Student: The target is the MTH538 TIR-like domain from Bowdeniella.

Target sequence: MPNSRVCFLTYHRADYEHAMRFTEEFTGAWQRLIDRGIGAQMAGAIVGSSNHEYIKRSIRQTYLRDSVVTIVLLGPCTWSRKFVDWEIAASLDGDQQNSGLLVLTLPYAHSETTTHWRSRLAANVESGYAVFAPYPSDVAELSDLIEQAYARRTTHLDRIDNSEPLRGRNAYCQR

Starting minibinder: QEMDFDITPLTEPIPFTDKNGNEFSTQEYEVKHDGKTKKLTFVLHGNPSKQDLIDFLEDFWFLLQ

In silico complex, binder last:
Amino acid sequence: MPNSRVCFLTYHRADYEHAMRFTEEFTGAWQRLIDRGIGAQMAGAIVGSSNHEYIKRSIRQTYLRDSVVTIVLLGPCTWSRKFVDWEIAASLDGDQQNSGLLVLTLPYAHSETTTHWRSRLAANVESGYAVFAPYPSDVAELSDLIEQAYARRTTHLDRIDNSEPLRGRNAYCQR
Amino acid sequence: QEMDFDITPLTEPIPFTDKNGNEFSTQEYEVKHDGKTKKLTFVLHGNPSKQDLIDFLEDFWFLLQ
């Protein structure tokens, strides 16, 4: 039935307007959506630390907070962003419980795949931990996808791949 | 190459410790990008390089208005 999950939304900065439309279109699909944009407006950055465990814990505590599913809006260069990678890594290595991971292709990128080698995003789609789907057509479809991602926290725990080091820099990607 | 940021510290780092004992600093920067100038206060952990701050700005600058 209707949502009961707290979700965190991550995306490439170039997809901000698509992300805003997504949040407006699907308001009923979650209990509460934590948009990464709000996190940035709260100020503070976890930059320069060489302690990857501290980085993940800090992102968890400050930006992810009580969310249980991380939604990645996928465009052609989303894989290349340092902070998208960090937000995913923190989702998969929480102190208490990992978040589910839901990867949705944006409408203009409906044929986009996660085939970019050696990305944390691609590894978790390929292992089956992440639910990977096209942009949903309505609130009910998105609610179902969120529930699937939520369930995989327990049913697919052994599929999590968080082994790649945190991305040190934004990678070049031609949009 | 729309990613050129000109950043300059305006203050020395000011240390603080959060309620859990974690050590940070705050430091104000002047940031120039795309014809705009803003003063931003960073909460810093560790010893970030200039490029570390630029990576953050590349992802979040448009939201710090």

Tutor: All structures and effects here are computed predictions, with no experimental confirmation.

Student: What do F24M, L53I and E58R do to the binder?

Tutor: Predicted binding is weaker, and the mutant has no reliable placement on the target. In the parent sequence, helix residue E58 forms a salt bridge with target R81. An arginine there might be repelled, though the other mutations could contribute.

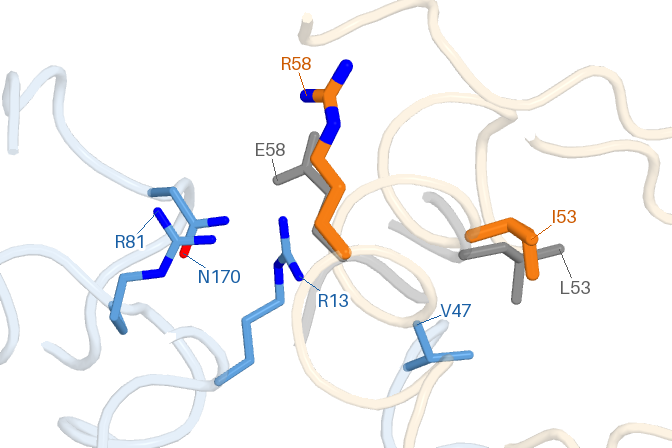
E58R and L53I with target R13, V47, R81 and N170; old side chains are gray, new ones orange and target residues blue. Only one of the repeated predictions is pictured each time, with dashes for its possible hydrogen bonds; the text counts only contacts that most of the models share.

Student: And F24M, V43I, P48L and F60N?

Tutor: They are expected to hurt. M24 and L48 keep their predecessors' contacts, but I43 loses a backbone hydrogen bond to target A45. On the helix, F60 rests against target R36, A40 and F83, a patch the small, polar N60 hardly reaches. Either loss could matter.

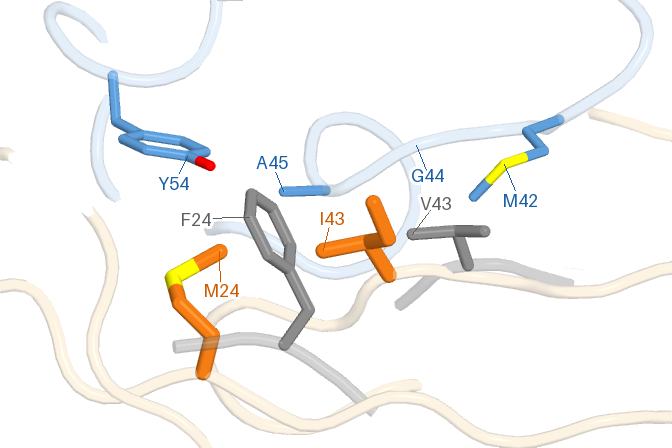
V43I and F24M with target M42, G44, A45 and Y54.

Student: What about N20D alone?

Tutor: It is predicted to be advantageous, so this mutant becomes the parent sequence. The loop residue goes from no stable contact to just grazing target Q61, which explains little. Elsewhere, binder T41 gains a backbone hydrogen bond to target A45, while binder F24 leaves target Y54.

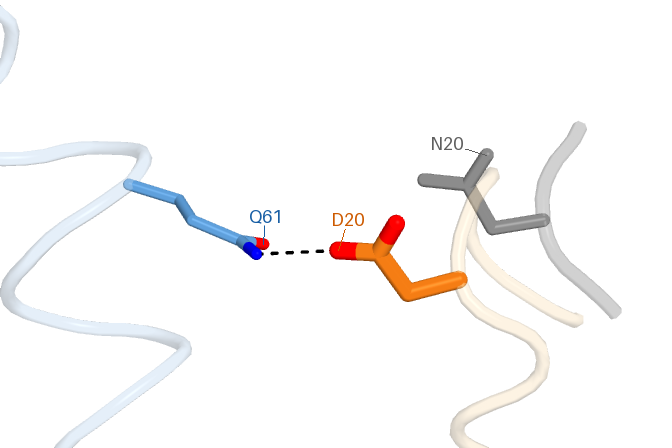
N20D with target Q61.

Student: How do E2K, V43M and D59N fare?

Tutor: Predicted binding is much weaker, with no dependable model of the complex. Binder E2 has no stable contact to lose, whereas V43 pairs with the target backbone and D59 forms a salt bridge with target R81. Neutralizing D59 is a plausible cause, but it is not isolated.

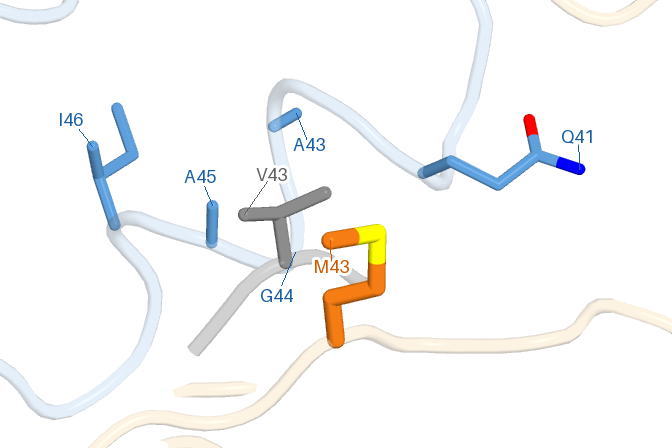
V43M with target Q41, A43, G44, A45 and I46.

Student: Suppose the only mutation is V43A.

Tutor: That is expected to hurt. This strand residue keeps its backbone hydrogen bond to target A45, but loses the one to V47 and its packing against G44 and I46. Alanine may be too small to steady the strand along that target loop.

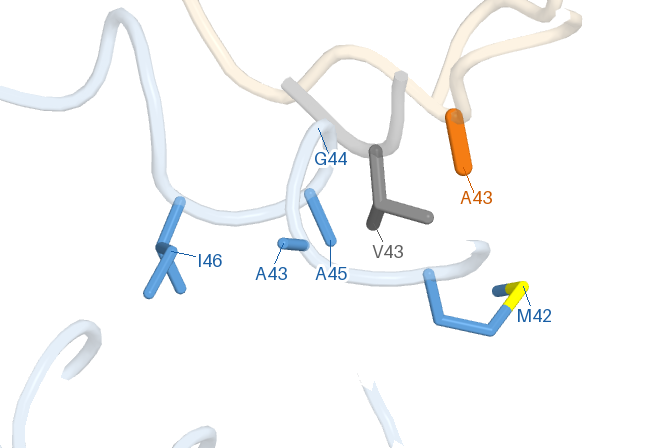
V43A with target M42, A43, G44, A45 and I46.

Student: What happens with F42M, D52P and L64F?

Tutor: Predicted binding weakens. P52 gives up the aspartate's salt bridges to target K82 and R169, and proline can also disturb a helix. M42 trades target A45 and V47 for I46, while F64 only brushes target A40. Their effects cannot be separated.

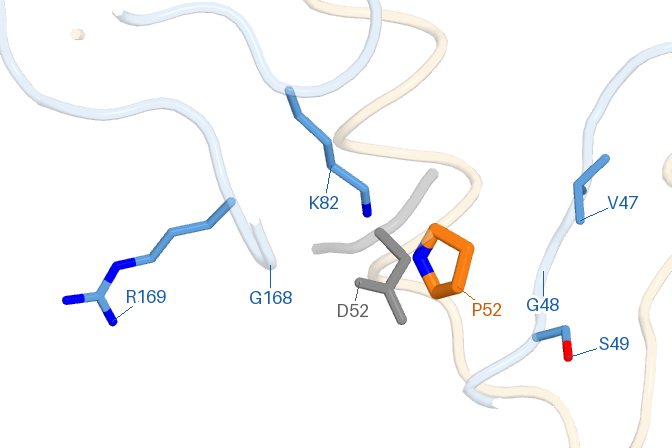
D52P with target V47, G48, S49, K82, G168 and R169.

Student: And D52E, F56V, D59N and F60K?

Tutor: These are predicted to be very damaging, and the binder's position becomes uncertain. In the parent sequence, F56 and F60 both meet target A40 and F83. Replacing both rings while neutralizing D59 probably removes hydrophobic packing and charge pairing together.

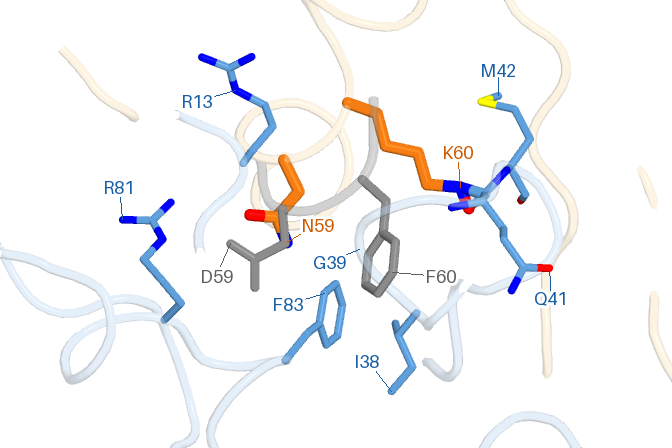
F60K and D59N with target R13, Q41, M42, R81 and F83.

Student: What does P48Y do?

Tutor: It makes predicted binding weaker. The loop proline lies against target V47, but tyrosine finds no lasting contact. Binder V43 and H45 also lose their backbone hydrogen bonds to that valine, so proline may help shape the loop.

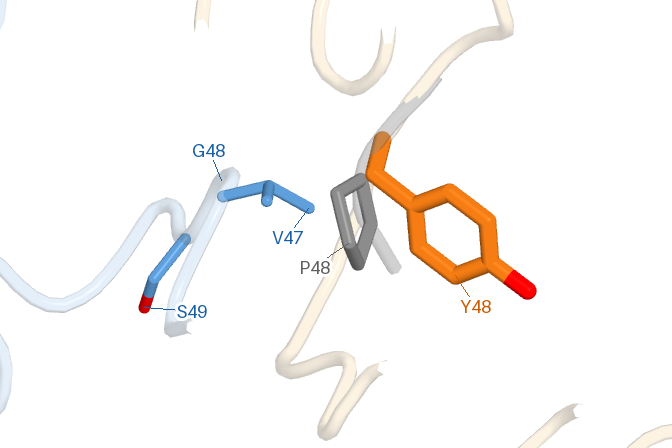
P48Y with target V47, G48 and S49.

Student: How about N22F, F24M and D59E?

Tutor: Predicted binding is stronger, and all three enter the parent sequence. On the binder's strand, F22 exchanges a hydrogen bond to target R57 for packing against it, and M24 reaches target Y54. The longer E59 keeps the salt bridge to target R81 and adds one to R36. Binder D20 also pairs with target R57. No single mutation can take the credit.

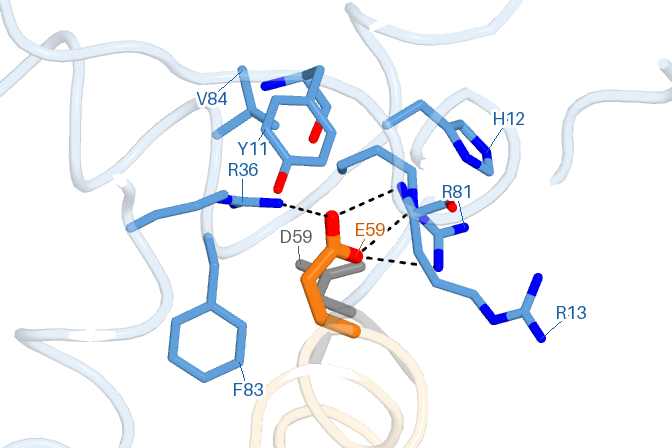
D59E with target Y11, H12, R13, R36, R81 and F83.

Student: What is the effect of F56Y, E59F and L63F?

Tutor: They are expected to hurt badly. F59 still lies against target R36 and F83, but cannot form salt bridges. Y56 loses target A40, and F63 loses target R36. Aromatic bulk seems a poor substitute for the charge, though the other changes may share the blame.

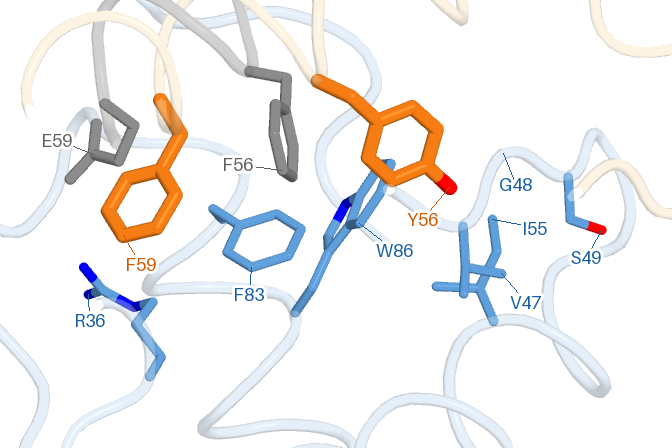
F56Y and E59F with target R36, V47, I55, F83 and W86.

Student: And H45F, L53M and L64A?

Tutor: The combination is predicted to be damaging. F45 spreads over more of the target, reaching S58 and T62, but loses the histidine's hydrogen bonds to S49. M53 meets target I46, while A64 lacks the leucine's packing on target A40 and Q41. The new contacts apparently do not offset the losses.

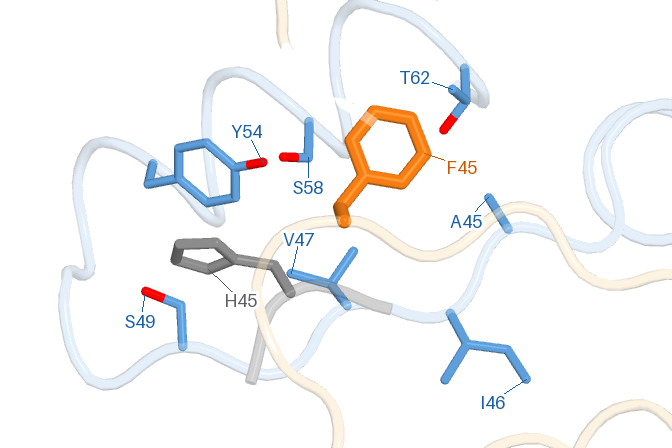
H45F with target A45, I46, V47, S49, Y54, S58 and T62.

Student: What about E59K by itself?

Tutor: Predicted binding is far weaker, and no convincing complex emerges. Lysine puts a positive charge where glutamate pairs with target R36 and R81. As a lone mutation, it is good evidence that this site favors an acid.

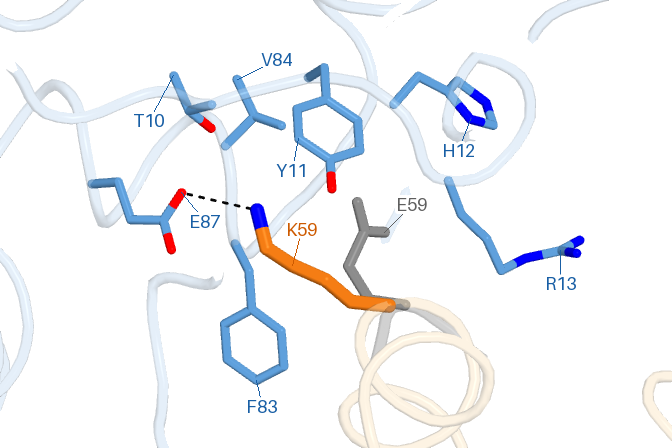
E59K with target Y11, H12, R13, F83, V84 and E87.

Student: How do D18W, F56Y and E59N turn out?

Tutor: They are predicted to be severely damaging, leaving the binding arrangement unresolved. Binder D18 only skims target Y54 and R57 in the parent sequence. Losing the charge at 59 or altering the well-packed F56 therefore seems a likelier cause.

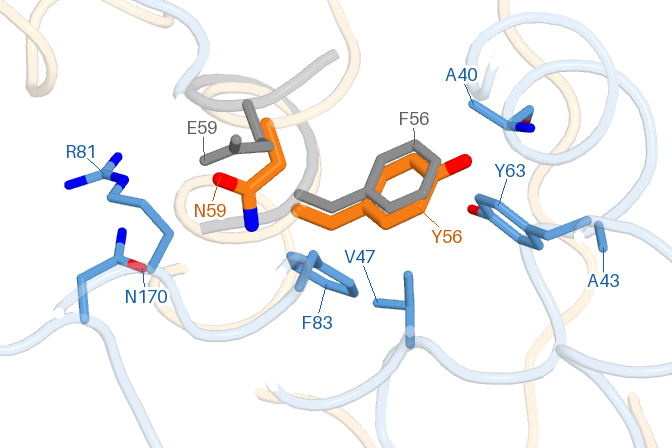
F56Y and E59N, laid onto the parent sequence's pose, with target A40, V47, Y63, R81 and F83.

Student: And F56L alone?

Tutor: It is expected to hurt greatly. Leucine still touches target V47 and F83, but misses A40, and binder F42 also loses target V47. Being hydrophobic appears insufficient here; the site seems to need phenylalanine's shape.

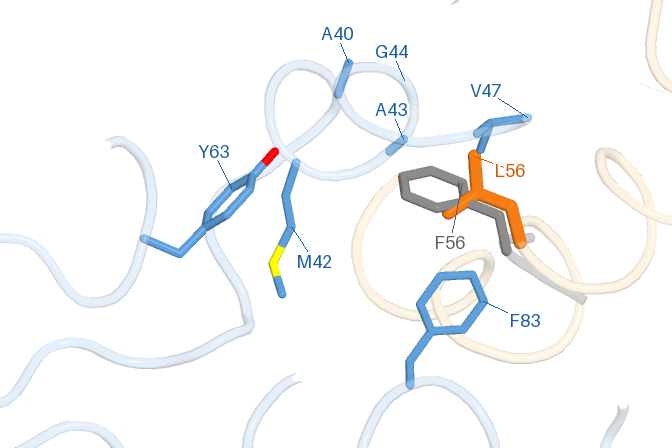
F56L with target A40, M42, V47, Y63 and F83.

Student: What does F62D change?

Tutor: It is predicted to be tolerated, with about the same outcome, and the parent sequence keeps F62. Packing against target R13 gives way to a salt bridge with it. Arginine offers both a flat surface and a charge, so the exchange may be even.

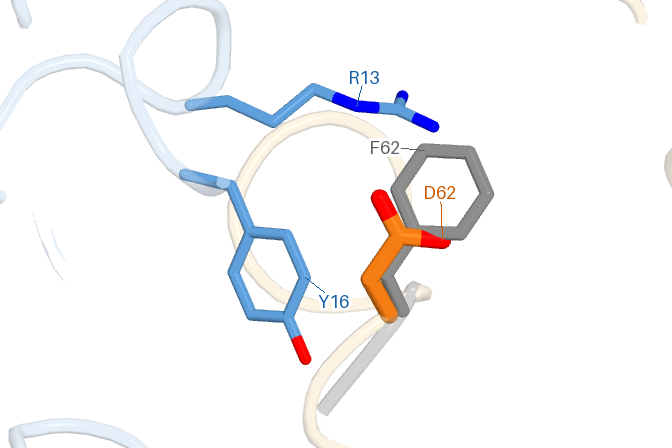
F62D with target R13 and Y16.

Student: What about H45E, E59D and F60N?

Tutor: Predicted binding is much weaker. E45 retains a hydrogen bond to target S49 but loses the backbone pairing. D59 keeps target R81 and loses R36, while N60 gives up nearly all the ring's packing. Since earlier parent sequences carry D59, it is probably not the whole explanation.

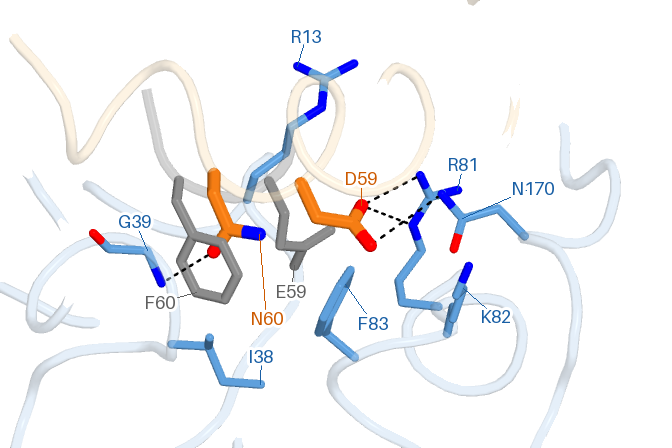
E59D and F60N with target R13, R81, K82, F83 and N170.

Student: And V43M, N47T, D52N and E58D?

Tutor: Together they are expected to help, and they join the parent sequence. D58 forms salt bridges with target R13 and R81, which E58 lacks in the preceding parent. N52 settles against target V47, while M43 and T47 make only glancing contact with the target. Binder Q1 and M3 now reach target R13 too. The salt bridges are a plausible, unisolated reason for the gain.

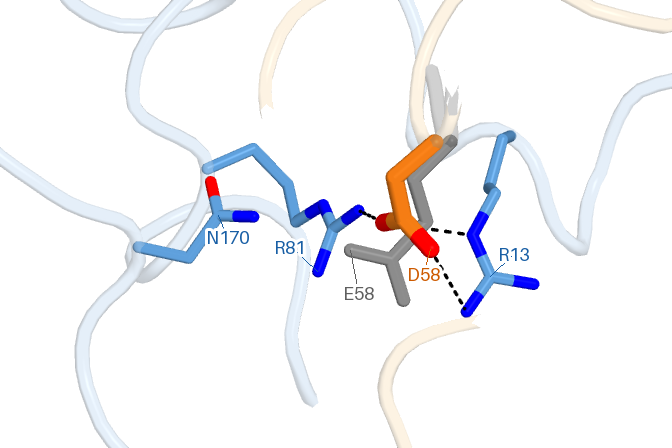
E58D with target R13, R81 and N170.

Student: Which design is best overall?

Tutor: That mutant, which carries N20D, N22F, F24M, V43M, N47T, D52N, E58D and D59E. Its interface is confidently modelled, and its predicted binding is much stronger than the starting design's.

Final sequence: QEMDFDITPLTEPIPFTDKDGFEMSTQEYEVKHDGKTKKLTFMLHGTPSKQNLIDFLDEFWFLLQ

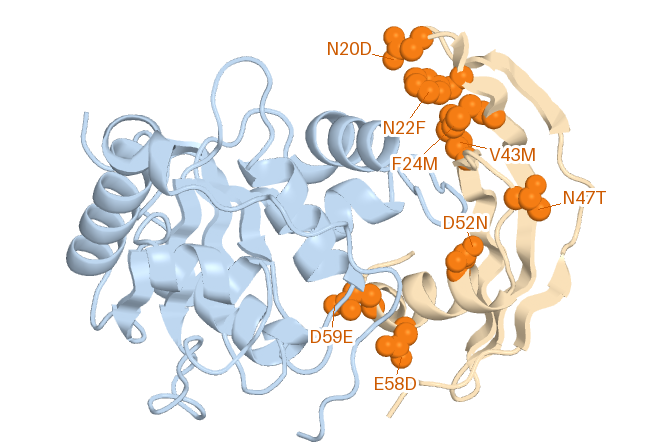
The final complex, with the target pale blue, the binder pale orange and side chains that differ from the start as orange spheres.

Student: So what does this target want from a binder?

Tutor: The predictions favor a helix that combines acids with hydrophobic side chains. Binder D55, D58 and E59 face the target's positive patch of R13, R36, R81, K82 and R169. Binder F56 and F60 cover target A40 and F83, with L63 and L64 extending the packing to target Y16 and Q41.

Beyond the helix, they favor hydrophobic residues at 22 and 24 against target Y54, and H45 hydrogen bonding to target S49, although these are only changed in combinations. Position 62 accepts either a ring or an acid.

The clearest things to avoid are a positive charge at 59 and leucine at 56, followed by alanine at 43 and tyrosine at 48. Mutants with a neutral residue at 59 or a polar one at 60 also consistently have weaker predicted binding, though always alongside other mutations.